Q: The target is small ribosomal subunit protein uS8: MTMSDPIADMLTRIRNANTAKHDTVDVPASKMKIAIAEILLKEGYIKSFEIEEVGSFKTIHITLKYGKDKNEKVITGLKRISKPGLRVYANSTELPRVLGGLGVAIISTNKGVLTDKAARNANVGGEVLAFIW
The starting antibody Fv is: VH: QVQLVQSGAEVKKPGASVKLSCKASGYDLDFDVIHWVRQAPGQSLEWLGWIILSFTSTQYSQKFQDRVTITRDTSARTSYMELSSLRSGDTAVYFCARDPDDDDGNYFEYWGKGTLVTVSS VL: DIQMTQSPDSLAVSLGERATINCKSSQSLFYEFSGKDYLAWYQQKPGQPPKVLIYWASTRFSGVPDRFSASGSGTDFTLTISSLQAADVAVYYCHQRYDVDTTFGQGTKVEIK
Where do they meet?

A: Numbering runs sequentially along each chain. VH covers a largely hydrophobic patch including target Ile81, Leu86, Val88, Pro96 and Phe131, and VH Asp103 forms a salt bridge with target Arg15. VL meets target Asp5 and the loop at Pro84 and Gly85. All structures and binding effects here come from computation, not measurement.

Q: The first step puts tryptophan in place of VH Phe31 and leucine in place of VH Gly105. What happens?

A: The predicted effect is strongly negative. In the parent, Phe31 rests against target Lys79, Ile81 and Phe131, while the Gly105 backbone hydrogen-bonds to target Lys83. The variant has no reliable pose. Either larger side chain might crowd the interface.

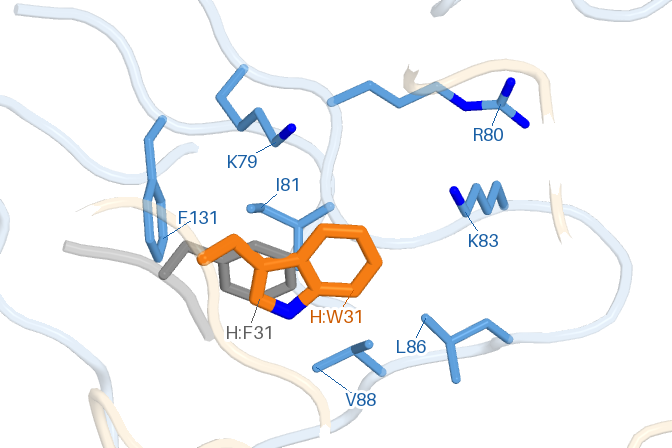
Tryptophan in place of VH Phe31 near target Lys79, Ile81 and Phe131, with the old side chain gray, the new one orange and target residues blue. Throughout, dashed lines are the polar contacts of just the one model drawn; the text goes by what most predictions agree on, which may be fewer bonds.

Q: What about tyrosine in place of both VH Phe55 and VH Asn106?

A: That ranks far lower, with no dependable pose. Phe55 lies against target Val88, Pro96 and Phe131, whereas Asn106 has no stable contact. A hydroxyl may be costly in that nonpolar pocket, though the two substitutions cannot be separated.

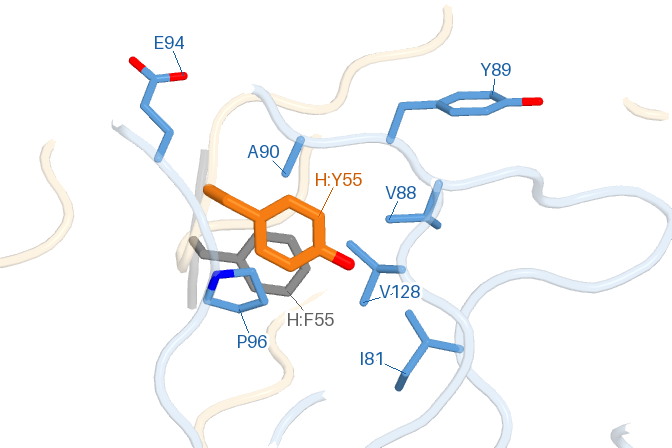
Tyrosine in place of VH Phe55, near target Val88, Glu94 and Pro96.

Q: And glutamine in place of VL Tyr38, with arginine in place of VL Tyr98?

A: A predicted loss, and the pose becomes uncertain. The parent's Tyr38 ring sits against target Pro84, and Tyr98 bonds backbone to backbone with target Gly85. Glutamine may miss the favorable fit of an aromatic ring on proline.

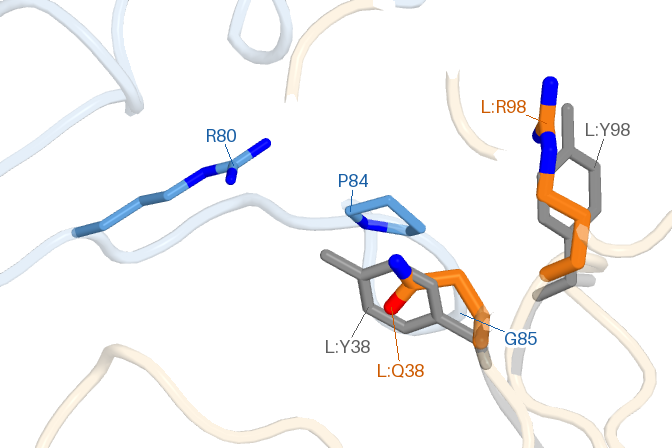
Glutamine in place of VL Tyr38 and arginine in place of VL Tyr98, near target Pro84 and Gly85.

Q: How does isoleucine in place of VH Val33 fare, alongside glycine in place of VL Tyr31?

A: The variant is predicted to bind much more weakly and cannot be placed reliably. Val33 contacts target Leu86 in the parent, while Tyr31 touches target Pro84 and hydrogen-bonds to Asp5. Glycine can supply neither the ring nor the hydroxyl, a plausible source of the loss.

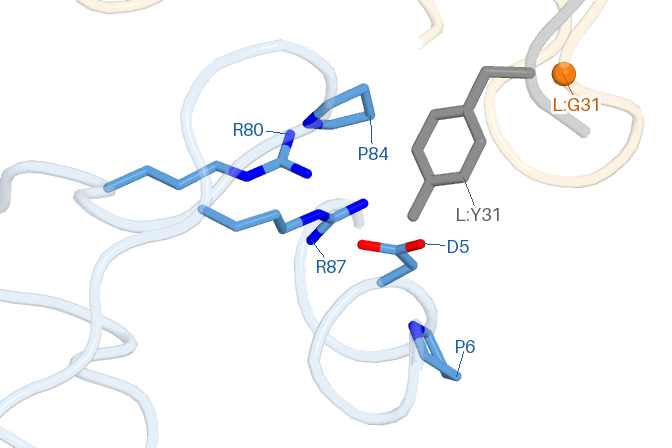
Glycine in place of VL Tyr31 near target Asp5 and Pro84, with the variant overlaid on the parent's pose.

Q: What follows from alanine in place of VH Ser57 and leucine in place of VL Tyr98?

A: A predicted gain, so this becomes the parent. Ser57's hydrogen bond to the backbone of target Tyr89 disappears, and alanine only grazes Val88. Leu98 brushes target Pro84 and Gly85 without the earlier backbone bond. These contacts do not explain the gain, but both bonds appear dispensable.

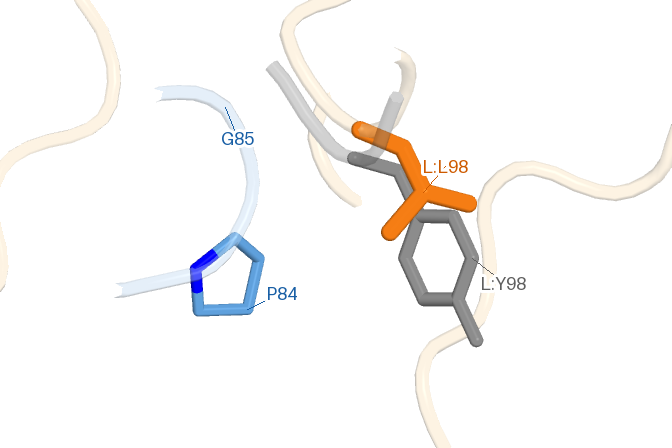
Leucine in place of VL Tyr98, beside target Pro84 and Gly85.

Q: Next comes leucine in place of VH Asp30, with glycine in place of VL Phe33.

A: The predicted effect is positive, and both carry forward. Asp30 has no lasting contact, but leucine settles against target Leu99 and Trp133, probably extending the hydrophobic interface. Phe33 by now only skims target Asp5, and glycine lightly touches Met3 through Asp5. Elsewhere, the VH Asp101 backbone gains a hydrogen bond to target Lys79, and VH Trp50 loses contact with target Val88. Neither substitution can take sole credit.

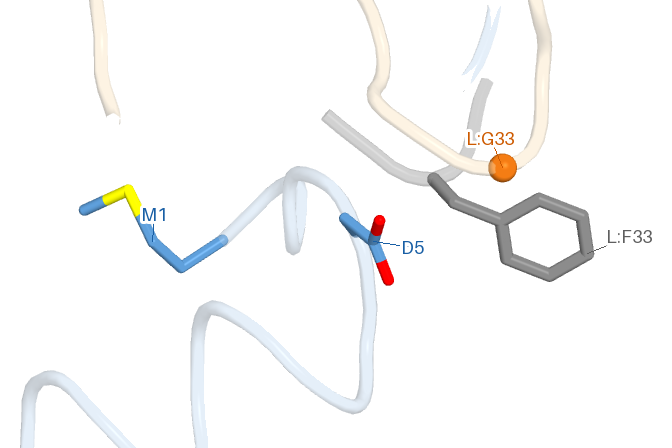
Glycine in place of VL Phe33, near target Met1 and Asp5.

Q: What about proline in place of VH Thr56 and aspartate in place of VH Gly105?

A: This ranks lower than the parent. Proline keeps threonine's contact with target Glu94. The Asp105 backbone hydrogen-bonds to target Lys83, which glycine only grazes in this parent. The contacts leave the loss unexplained, though both substitutions restrict the shapes a loop can adopt.

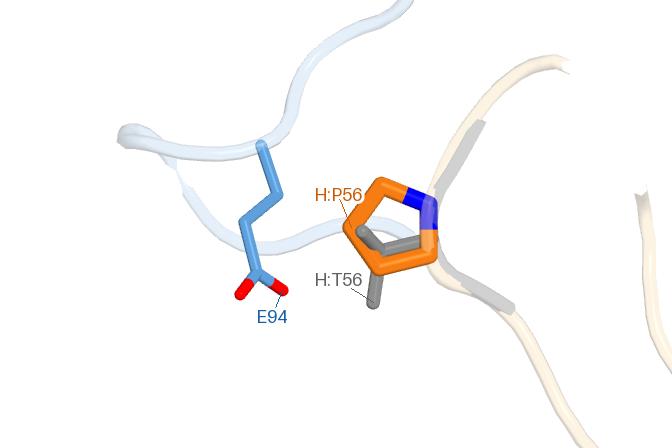
Proline in place of VH Thr56, beside target Glu94.

Q: And tyrosine in place of VH Leu30, with lysine in place of VL Gly33?

A: The predicted loss is large. Tyrosine keeps target Leu99 and hydrogen-bonds to the backbone of target Arg97, but gives up Trp133. Lysine brushes target Met3 and Ser4, losing glycine's faint contact with Asp5. The new bond may be a poor trade for hydrophobic packing.

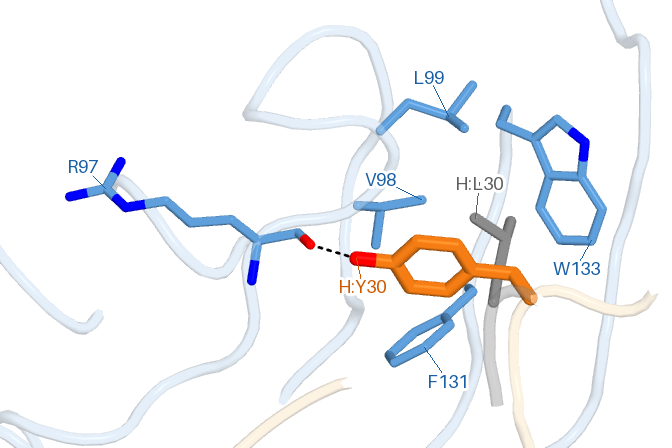
Tyrosine in place of VH Leu30, near target Arg97, Leu99 and Trp133.

Q: How about methionine in place of VH Leu30 and phenylalanine in place of VL Tyr38?

A: The pair is predicted to bind more weakly. Methionine still meets target Leu99 and Trp133, and phenylalanine still meets Pro84, so the contacts offer no clear reason. Methionine's flexibility or the missing hydroxyl could matter.

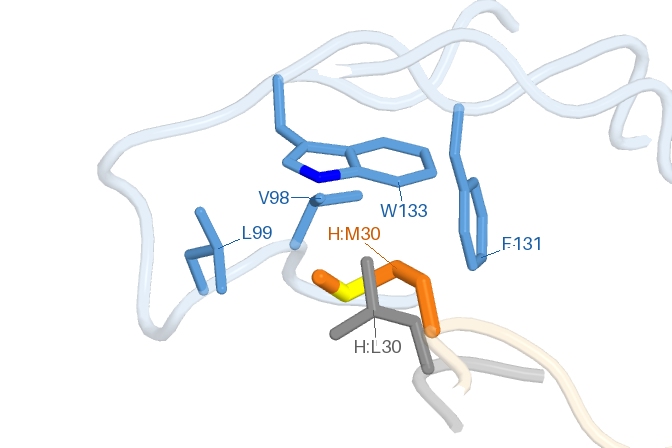
Methionine in place of VH Leu30, near target Leu99 and Trp133.

Q: What comes of tyrosine in place of VH Gly105 and threonine in place of VL Gly33?

A: The predicted effect is negative. Tyrosine, like glycine, scarcely reaches target Lys83. Threonine turns a light touch on the target's N-terminus into packing and backbone hydrogen bonds with Ser4. Added contacts cannot explain a loss, so perhaps one or both loops need glycine's conformational freedom.

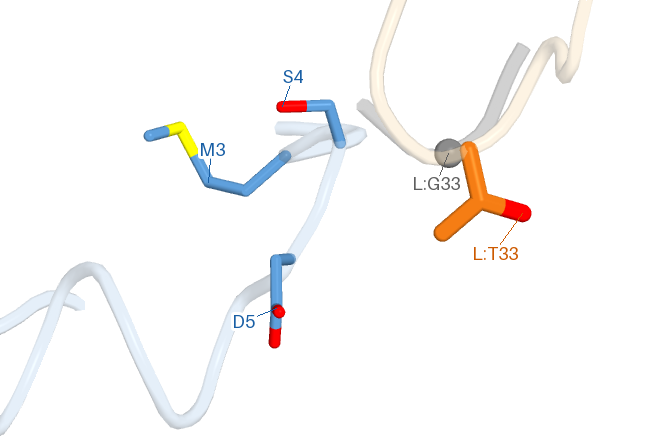
Threonine in place of VL Gly33, near target Met3, Ser4 and Asp5.

Q: Suppose tyrosine goes in place of VH Phe55 and isoleucine in place of VL Ser34?

A: The design ranks far lower, and its pose is unresolved. In the parent, Ser34 only brushes target Ser4 and Asp5, while Phe55 fills the pocket at target Val88, Pro96 and Phe131. Tyr55 now features in large losses with different partners, strengthening the suspicion that its hydroxyl is unwelcome.

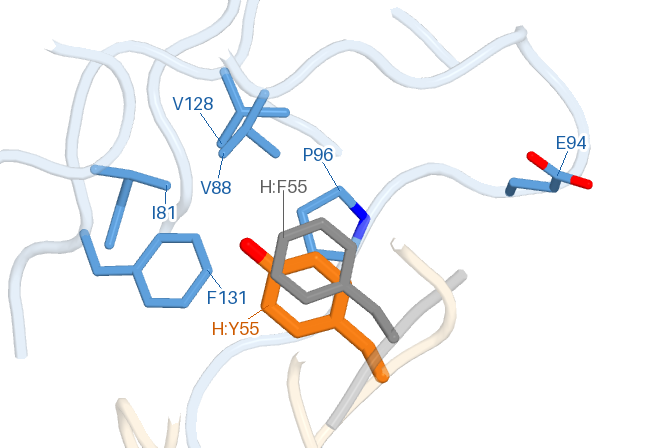
Tyrosine in place of VH Phe55, near target Val88, Pro96 and Phe131.

Q: What about glycine in place of VH Leu30, with proline in place of VH Thr56?

A: A large predicted loss. Glycine gives up target Leu99 and Trp133, while proline retains Glu94. The earlier pair containing Pro56 loses less against the same parent, which suggests that removing leucine's packing is costly.

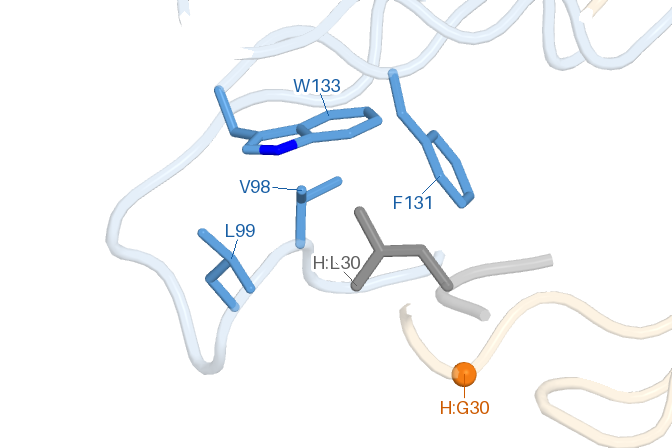
Glycine in place of VH Leu30, near target Leu99 and Trp133.

Q: And isoleucine in place of both VH Val33 and VH Pro100?

A: Binding is predicted to be weaker. Ile33 contacts target Leu86 as valine does, and Ile100, like proline, hardly reaches target Lys79. No new partner is gained, and the cause is unclear. Extra bulk or the loss of proline's stiffness in CDR-H3 might contribute.

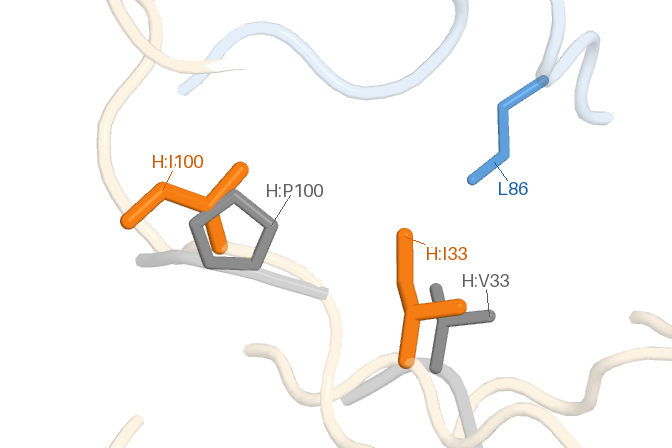
Isoleucine in place of VH Val33 and VH Pro100, with target Leu86.

Q: What happens with valine in place of VH Ile52 and serine in place of VL Thr102?

A: The variant is predicted to bind more tightly and becomes the parent. Valine drops isoleucine's contact with target Val88, and neither residue at VL position 102 steadily touches the target. However, VH Phe31 gains target Leu86 and Val88, and VH Trp50 gains target Arg87. The shorter side chain at position 52 may let these rings settle closer, though serine's share is unknown.

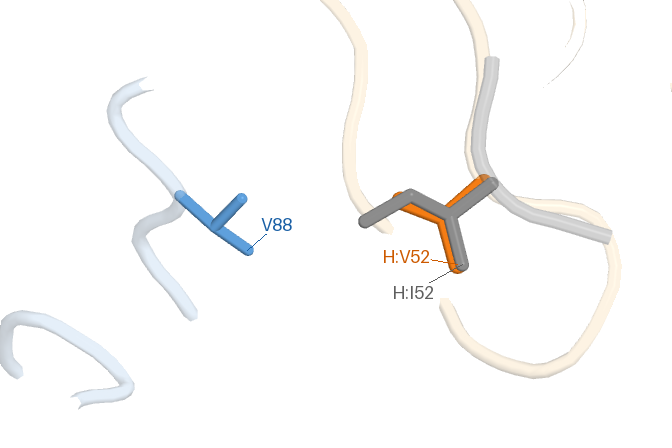
Valine in place of VH Ile52, near target Val88.

Q: Which design ranks highest overall?

A: That one, which ranks far above the start and has a confidently predicted interface. It carries VH Leu30, Val52 and Ala57, with VL Gly33, Leu98 and Ser102.
Its sequence is: VH: QVQLVQSGAEVKKPGASVKLSCKASGYDLLFDVIHWVRQAPGQSLEWLGWIVLSFTATQYSQKFQDRVTITRDTSARTSYMELSSLRSGDTAVYFCARDPDDDDGNYFEYWGKGTLVTVSS VL: DIQMTQSPDSLAVSLGERATINCKSSQSLFYEGSGKDYLAWYQQKPGQPPKVLIYWASTRFSGVPDRFSASGSGTDFTLTISSLQAADVAVYYCHQRLDVDSTFGQGTKVEIK

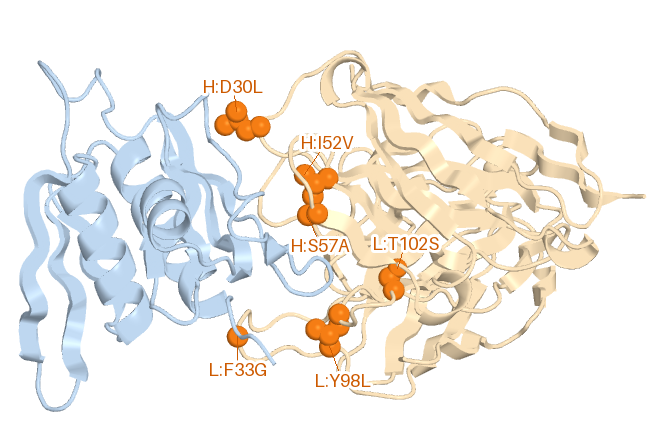
The final complex, with the target pale blue, the binder pale orange and side chains that differ from the start as orange spheres.

Q: What does this target want from a binder?

A: The predictions favor broad hydrophobic coverage by VH. Leucine at position 30 meets target Leu99 and Trp133. Aromatic Phe31, Trp50 and Phe55 surround target Val88 and reach Ile81, Leu86, Pro96 and Phe131, while compact Val33 adds packing on Leu86.

Polar contacts border that patch. Acidic VH Asp103 forms salt bridges with target Arg15 and Lys79, and the backbones of VH Asp101 and Gly105 bond to target Lys79 and Lys83. VL Tyr31 and Tyr38 set their rings against target Pro84, with Tyr38 also hydrogen-bonding to Asp5. VL Arg97 bonds to the backbone of target Gly85.

The favored designs keep small residues at VH 52 and 57 and glycine at VH 105 and VL 33. The predictions argue against replacing those glycines, adding a hydroxyl to VH Phe55, exchanging VH Leu30 or removing the rings of VL Tyr31 and Tyr38. Because the substitutions come in pairs, each preference remains an inference.